Editing a minibinder against a head-tail connector protein

The target is a head-tail connector protein from Bacillota.

Target sequence: MTEWNDELKARLMTYCRIDVLEDRDEALLKDSYYSAVSYMEEAGIREPPAGTARRAKYDLCINALVLDEYDRRDVTITGTIVADNPSFRRKFNQLKHTSFRVSESDT

Starting binder: SGEEVIDLFFEIIREVLKELGVPSLEGISREVFRNLGQMFKEMHRALAEDSSEEVRERLRERYRRRLHRVIREDLQQ

This is the structural model for those sequences.
């Protein structure tokens, strides 16, 4: 499974709409990631090889679980989560590689 | 199994996108992603308790309707 690193952090911040990540909030995001991985492992789902269609589905599930978990743990509720803005929208669009498409084959 | 939950989950997503005439989840909002996480966990918990075909069909219809509504409303904003 993928260990916490700066690239993963940046991608999760983009998916979760987090502009600025203080040290306390980084610890929460990291914990949310490992919680999501643990949840998937308990469900019998292991991280698929990079570049596969199955990996794209897994990554989408992880991102969605992290967002849900992070929102539940943030005691300032939505204080660190900002609305869409042009800068964030540009960063998010650059990460579209993991977008699920209707016509994708699960082979 | 967890793999079966993923399969059902993405079957629902694919069906909803087809119903709405949308080719992908590209550009979806944070709110839709939050709903996807909640739905996945709820479906997994429900199927862990009762994996009968009857329950699977009820969950498929329930979450298809919910996801359809959530994405439709997102597209209107």
């Amino acid at each position: 499974m993928t260990e916490w690193n700066d690239e993963l952090k940046a991608r999760l911040m983009t998916y979760c709409r987090i502009d600025v990540l203080e040290d306390r909030d980084e610890a929460l995001l990291k914990d949310s990631y490992y919680s999501a991985v643990s949840y998937m492992e308990e469900a019998g789902i292991r991280e698929p090889p990079a570049g596969t269609a199955r990996r794209a589905k897994y990554d989408l599930c992880i991102n969605a679980l992290v967002l849900d978990e992070y929102d539940r743990r943030d005691v300032t509720i939505t204080g660190t989560i900002v609305a869409d803005n042009p800068s964030f929208r540009r960063k998010f669009n650059q990460l579209k590689h993991t977008s699920f498409r209707v016509s994708e084959s699960d082979t | 199994s967890g793999e079966e939950v993923i399969d059902l989950f993405f079957e629902i997503i694919r069906e909803v996108l087809k119903e709405l005439g949308v080719p992908s989840l590209e550009g979806i909002s944070r709110e839709v992603f939050r709903n996807l996480g909640q739905m996945f966990k709820e479906m997994h918990r429900a199927l862990a308790e009762d994996s009968s075909e009857e329950v699977r069909e009820r969950l498929r219809e329930r979450y298809r309707r919910r996801l359809h509504r959530v994405i439709r409303e997102d597209l209107q904003q």

Every structure and every effect on binding described here comes from computation, not from experiment.

Problem 1. Binder F10 packs against target K57, L60, C61 and F100. Binder L25 packs and hydrogen-bonds with target F100, and binder E26 forms salt bridges with target K96 and R101. What do F10M, L25I and E26H do?

Solution. The variant ranks about level with the start, which remains the working design. The binder shifts: M10 keeps target K57 and L60, while several contacts with target F100 and its neighbors disappear. These may be dispensable, or offset by new packing of binder I6 on target M40 and C61.

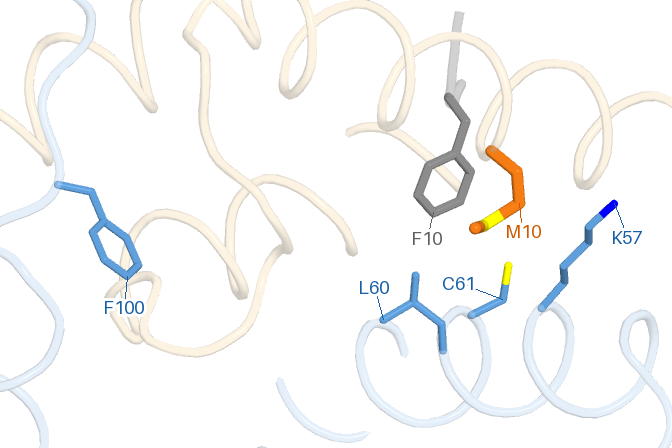
F10M near target K57, L60, C61 and F100, with the old side chain gray, the new one orange and target residues blue. The close-ups each come from a single predicted structure, whose polar contacts are dashed; the text goes by what most predictions agree on, which may be fewer bonds.

Problem 2. Binder R30 hydrogen-bonds to the backbone of target C16, pairs with D71 and packs against R17, L67 and I81. Binder K41 lies against target Y39 and L65 and pairs with E69. How do R30E and K41Q fare?

Solution. They score far below the working design, and the model cannot place the binder reliably. Both edits remove a positive charge facing an acidic target residue, a plausible cause.

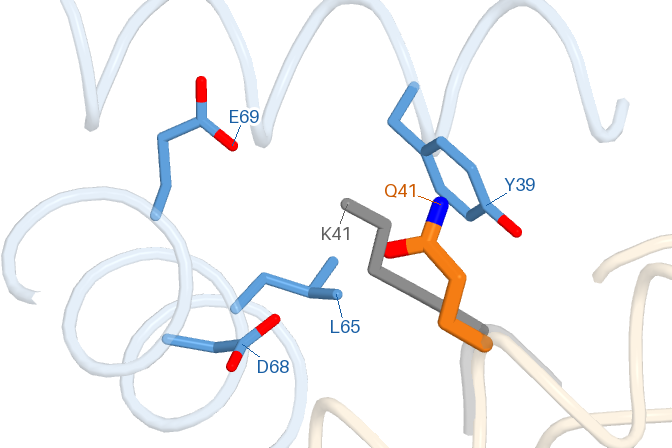
K41Q overlaid on the earlier pose, beside target Y39, L65, D68 and E69.

Problem 3. Binder E3 forms a salt bridge and backbone hydrogen bond with target R54, binder R30 bridges target C16 and D71, and binder G37 grazes target A64 and L65. What follows from E3D, R30T and G37I?

Solution. By the model, binding is far less likely, and no dependable pose emerges. Threonine lacks arginine's reach and charge, and isoleucine may crowd the space over the target helix.

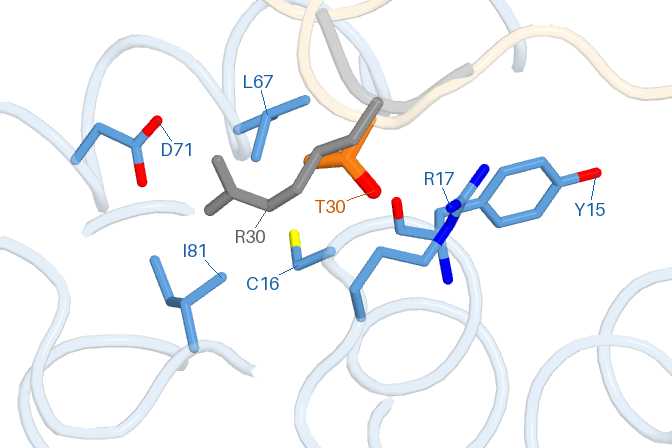
R30T overlaid on the earlier pose, near target C16, R17, L67 and D71.

Problem 4. Binder S1 brushes target A43, binder F9 rests on target C61, and binder G37 skims target A64 and L65. How do S1E, F9S and G37A compare?

Solution. The variant ranks worse. A37 gains packing on target A64, L65 and D68, but S9 holds no lasting contact, and binder F33 loses target A64. Giving up the ring at position 9 may cost more than the added methyl group supplies.

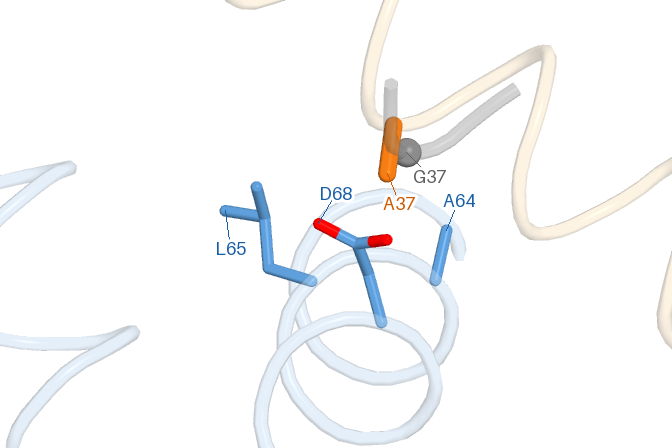
G37A beside target A64, L65 and D68.

Problem 5. Binder F33 packs against target Y15, L60, A64 and L67, binder K41 pairs with target E69, and binder R62 has no regular target contact. What do F33L, K41R and R62E do?

Solution. This variant is predicted to bind better and becomes the working design. R41 pairs with both target D68 and E69, despite the nearby positive R72. L33 keeps only target Y15, E62 stays off the interface, and binder L17 and K18 leave target V102. Arginine's broad charged group, spanning two carboxylates, may explain the gain, but the step isolates no edit.

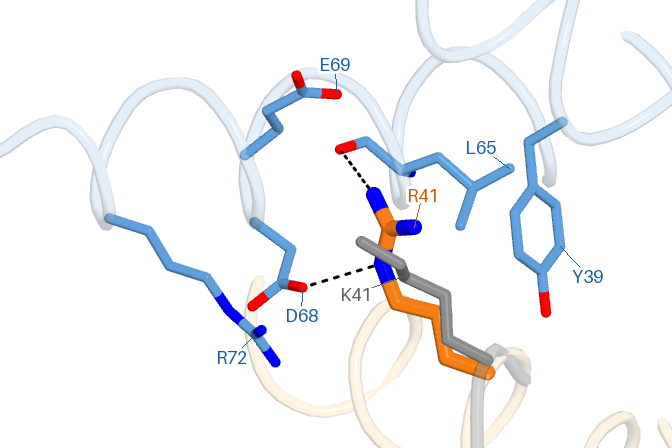
K41R among target Y39, L65, D68, E69 and R72.

Problem 6. Binder E3 engages target I45 and R54, binder R30 links target C16 and D71, and binder L33 touches target Y15. What comes of E3D, R30P and L33F?

Solution. The result is a much poorer predicted binder. D3 keeps target R54, and F33 packs widely. P30 reaches target F88 and F92 but cannot form arginine's hydrogen bond or salt bridge, and binder I28 loses its hydrogen bond to target R17. Extra nonpolar contact apparently does not replace these polar links.

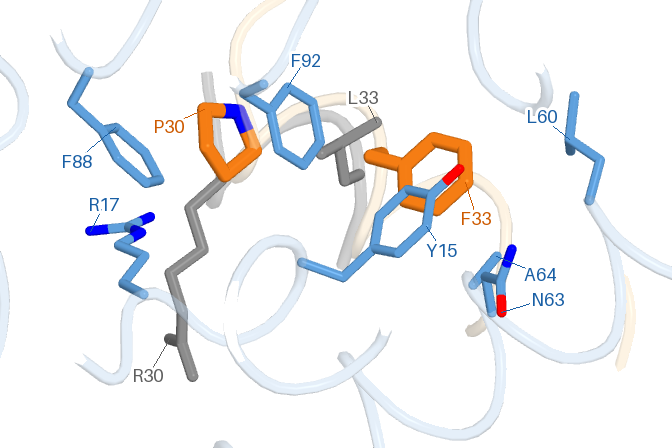
R30P and L33F near target Y15, R17, L60, A64, F88 and F92.

Problem 7. Binder loop residues P23 and G27 have no persistent target contact in the working design. How do P23Y and G27T fare?

Solution. They score far below it. The pose moves, yet neither new residue settles on the target, so their contacts offer no explanation. Proline's rigidity and glycine's unusual backbone freedom may help shape the loop.

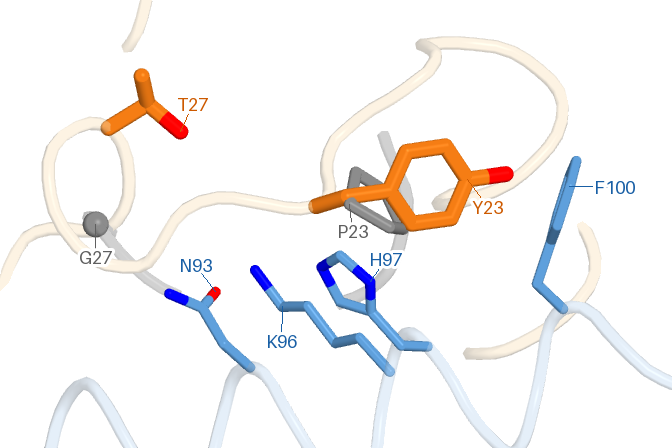
P23Y and G27T near target N93, K96, H97 and F100, with the old binder overlaid on the new pose.

Problem 8. Binder H44 hydrogen-bonds to target Y39 and packs against it and A43, while binder E73 is off the interface. What do H44K and E73A do?

Solution. The variant ranks far worse, with its placement uncertain. A flexible lysine probably replaces histidine's compact polar ring poorly, though E73A could affect the binder's own fold.

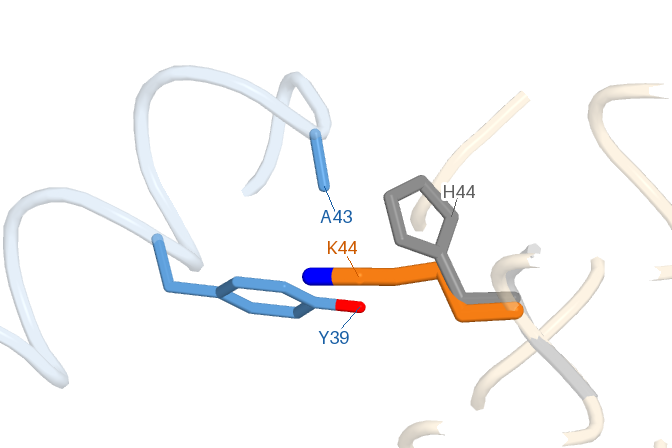
H44K overlaid on the earlier pose, beside target Y39 and A43.

Problem 9. Binder R14 sits near the like-charged target K57, binder S29 grazes target R17, and binder R41 pairs with target D68 and E69. What follows from R14Q, S29F and R41S?

Solution. The model finds this variant less likely to bind. The binder shifts, Q14 and F29 find no stable partner, and S41 only brushes target Y39. Losing the salt bridges probably outweighs any relief of repulsion at position 14.

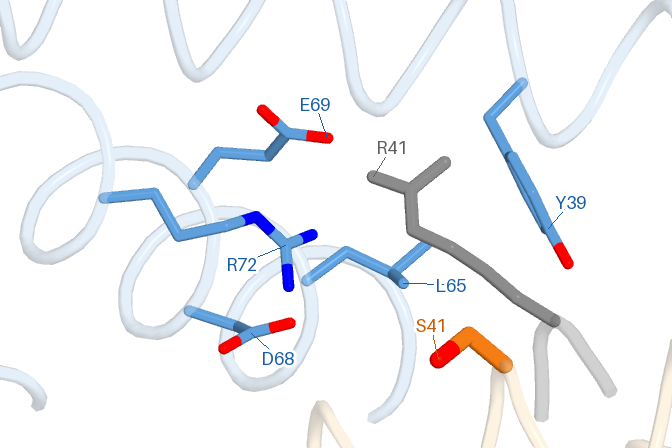
R41S near target Y39, L65, D68, E69 and R72.

Problem 10. Binder G2 shares a backbone hydrogen bond with target A43, binder I13 has no lasting target contact, and binder R30 ties target C16 to D71. How do G2S, I13P and R30A compare?

Solution. Predicted binding is far worse, and no trustworthy pose is found. Alanine cannot make arginine's polar contacts, and proline may disrupt the first helix. Either could be enough.

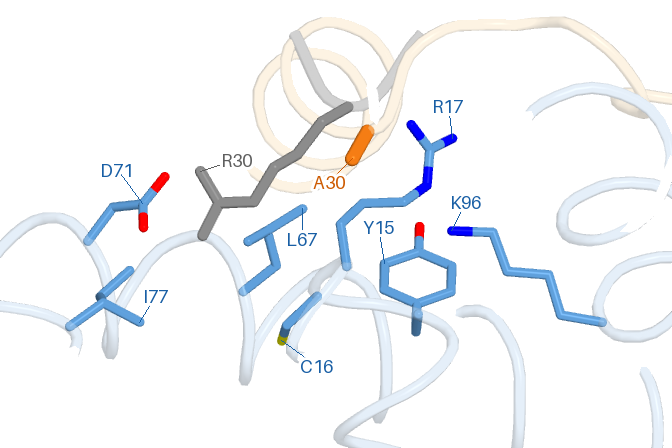
R30A overlaid on the earlier pose, near target C16, R17, L67 and D71.

Problem 11. Binder L17 makes no consistent target contact, and binder H44 meets target Y39 and A43. What comes of L17F and H44F?

Solution. The pair scores below the working design. F17 reaches target V102, while F44 keeps target A43 but loses Y39. Binder G2 also loses its bond to target A43. Phenylalanine offers a ring without a hydrogen-bonding group, which suggests that position 44 benefits from both.

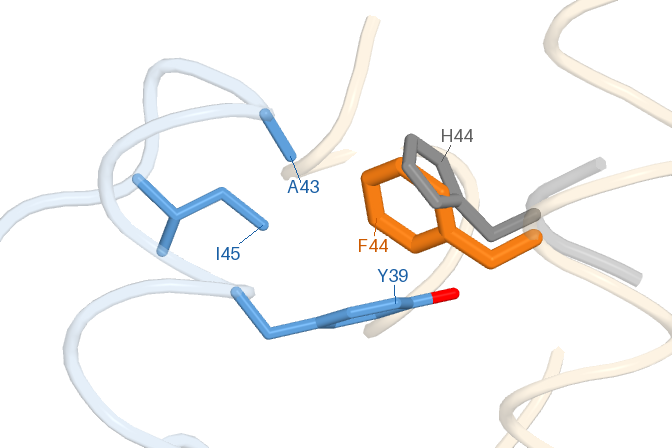
H44F beside target Y39, A43 and I45.

Problem 12. Binder E26 just reaches target R101, while binder R34 packs on target L67 and forms a salt bridge with D71. What do E26M and R34F do?

Solution. They give a far poorer predicted binder whose position is unresolved. Phenylalanine could cover target L67 but cannot balance the charge of D71, making R34F the likelier cause.

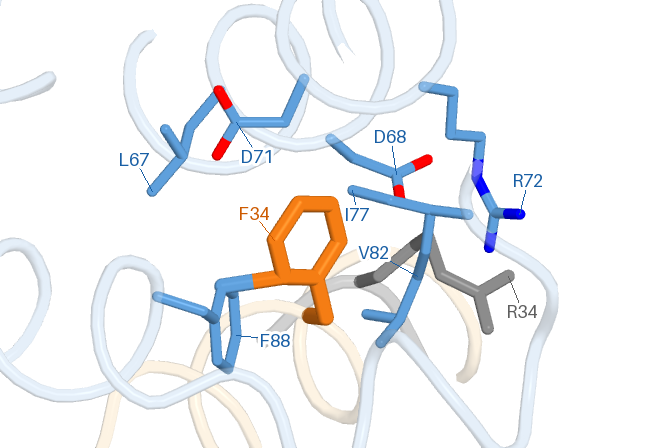
R34F near target L67, D68, D71 and R72.

Problem 13. Binder E3 touches target I45 and pairs with R54, and binder F10 packs against target K57, L60 and C61. How do E3Y and F10M fare?

Solution. The variant ranks better and takes over as the working design. Y3 lies against target I45, P48 and R54 and hydrogen-bonds to the backbone of R46. M10 keeps target K57 and L60. As the pose shifts, binder I6 gains target Y58 and C61, and binder D7 pairs with target K57. The first helix may simply seat better. F10M also appeared in the level result of step 1, but among other edits, so credit stays unassigned.

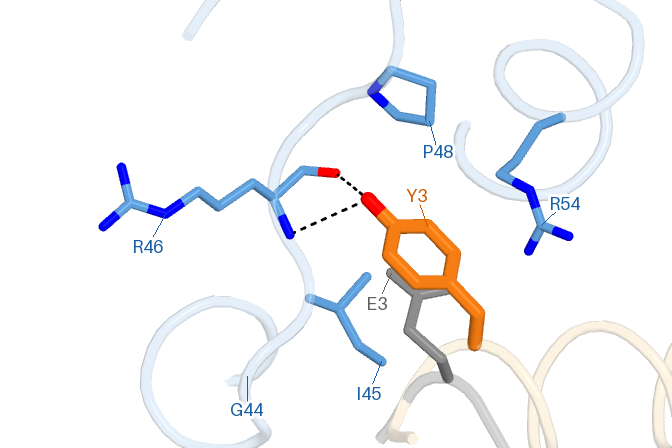
E3Y beside target G44, I45, R46, P48 and R54.

Problem 14. Binder M10 packs on target K57 and L60, binder R30 engages target C16 and D71, and binder L36 skims target Y15 and A64. What follows from M10D, R30E and L36P?

Solution. Binding becomes far less likely, by the model. D10 loses target L60, and E30 loses the bond to target C16 while bringing a negative charge close to D71. That repulsion probably hurts, and P36 may distort the second helix.

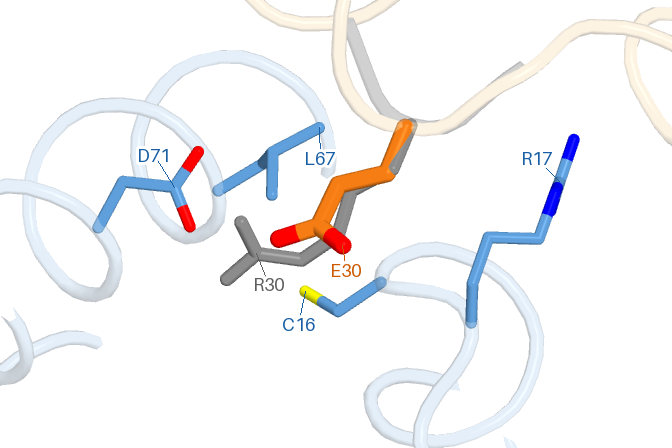
R30E near target C16, R17, L67 and D71, with the old binder overlaid on the new pose.

Problem 15. Binder Y3 contacts target I45, R46, P48 and R54, binder I28 makes a backbone hydrogen bond to target R17, and binder Q38 grazes target D68. How do Y3E, I28V and Q38R compare?

Solution. The score is essentially unchanged, and the working design stays. E3 restores the salt bridge with target R54, V28 keeps the backbone bond, and R38 still only grazes target D68. Position 3 seems to accept either aromatic packing or charge pairing, which cautions against crediting tyrosine alone in step 13.

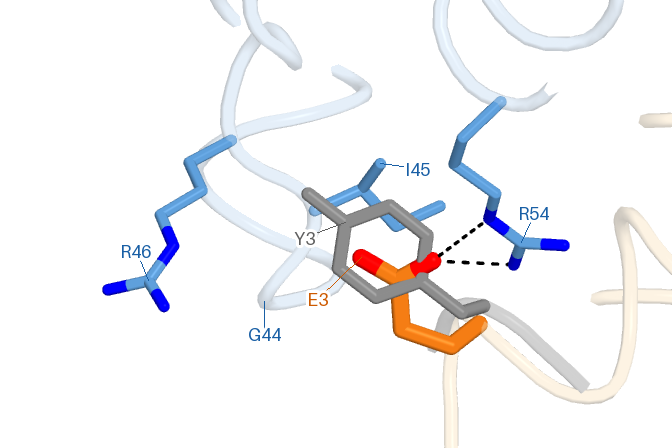
Y3E near target G44, I45, R46 and R54, with the old binder overlaid on the new pose.

Problem 16. Binder I6 nestles among target I45, K57, Y58 and C61, binder R30 pairs with target D71, and binder R41 with target D68 and E69. What do I6T, R30E and R41Y do?

Solution. The variant scores far below the working design and has no reliable pose. It makes a hydrophobic contact more polar and removes two positive charges facing the acidic patch, and any of these could contribute.

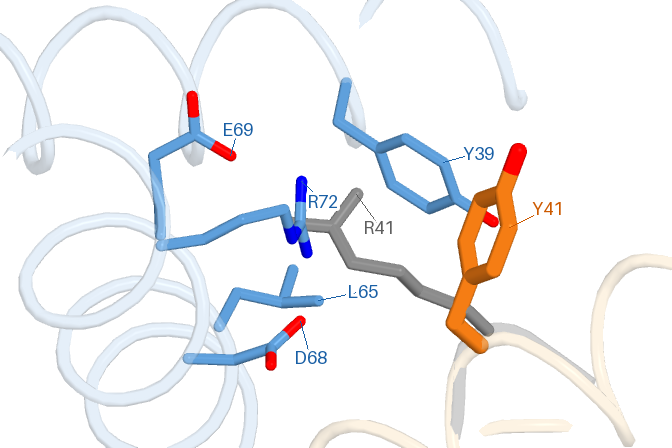
R41Y overlaid on the earlier pose, near target Y39, L65, D68, E69 and R72.

Problem 17. Binder I6 and F9 both touch target C61, with I6 also reaching I45, K57 and Y58. What comes of I6V and F9W?

Solution. They are predicted to bind far worse, and the model settles on no convincing arrangement. Both remain hydrophobic, so shape is the likely issue: valine may leave a gap, or tryptophan may not fit.

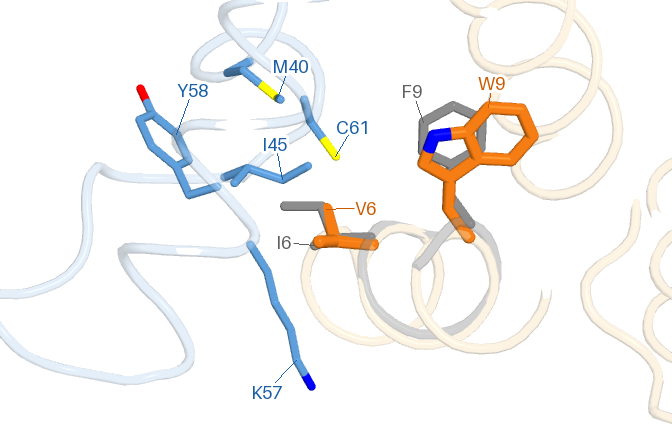
I6V and F9W overlaid on the earlier pose, near target M40, I45, K57, Y58 and C61.

Problem 18. Binder I6 sits against target I45, K57, Y58 and C61, while binder L25 packs on target L60 and makes a backbone hydrogen bond to R17. How do I6F and L25Q fare?

Solution. The variant ranks far worse. F6 adds target M40 and R54, but binder Y3 loses target P48, binder D7 loses target K57, and binder M10 loses target L60. Q25 keeps target L60 without the bond to R17. The larger ring may displace its neighbors, though the polar glutamine could share responsibility.

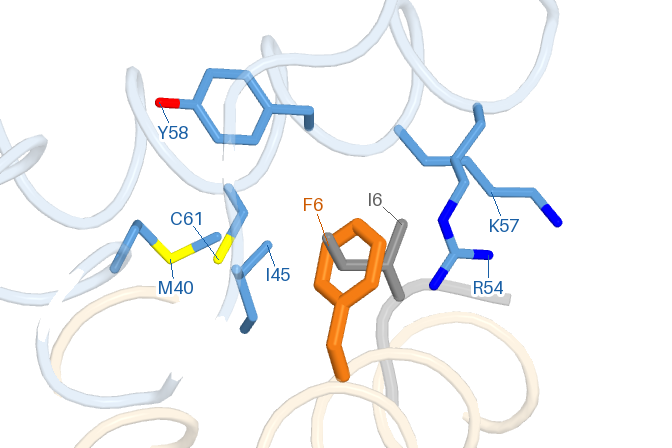
I6F among target M40, I45, R54, K57, Y58 and C61.

The best design comes from step 13 and carries E3Y, F10M, F33L, K41R and R62E. It ranks far better than the start, and its interface is predicted with confidence.

Final binder: SGYEVIDLFMEIIREVLKELGVPSLEGISREVLRNLGQMFREMHRALAEDSSEEVRERLREEYRRRLHRVIREDLQQ

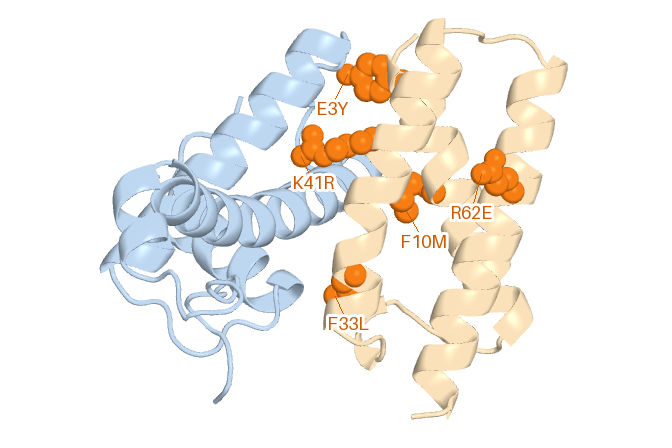
The final complex, with the target pale blue, the binder pale orange and side chains that differ from the start as orange spheres.

The predictions favor positive side chains facing the target's acidic patch: binder R30 and R34 at target D71, and binder R41 at target D68 and E69. Every variant replacing R30, which also bonds to the backbone of target C16, scores far lower, although each carries other edits.

They also favor closely fitted hydrophobic residues on the first helix: binder I6 among target I45, K57, Y58 and C61, and binder F9 on target C61. On the second helix, binder F40 covers target Y39, M40, C61 and L65 in a role that goes untested, and binder H44 offers a hydrogen-bonding ring to target Y39. Binder position 3 appears to tolerate tyrosine or glutamate, and position 10 methionine or phenylalanine.

The predictions argue against removing or reversing those positive charges, resizing binder residues 6 and 9, putting proline in the helices, or replacing binder P23 and G27 together. Added contacts do not reliably improve predicted binding when established ones are lost.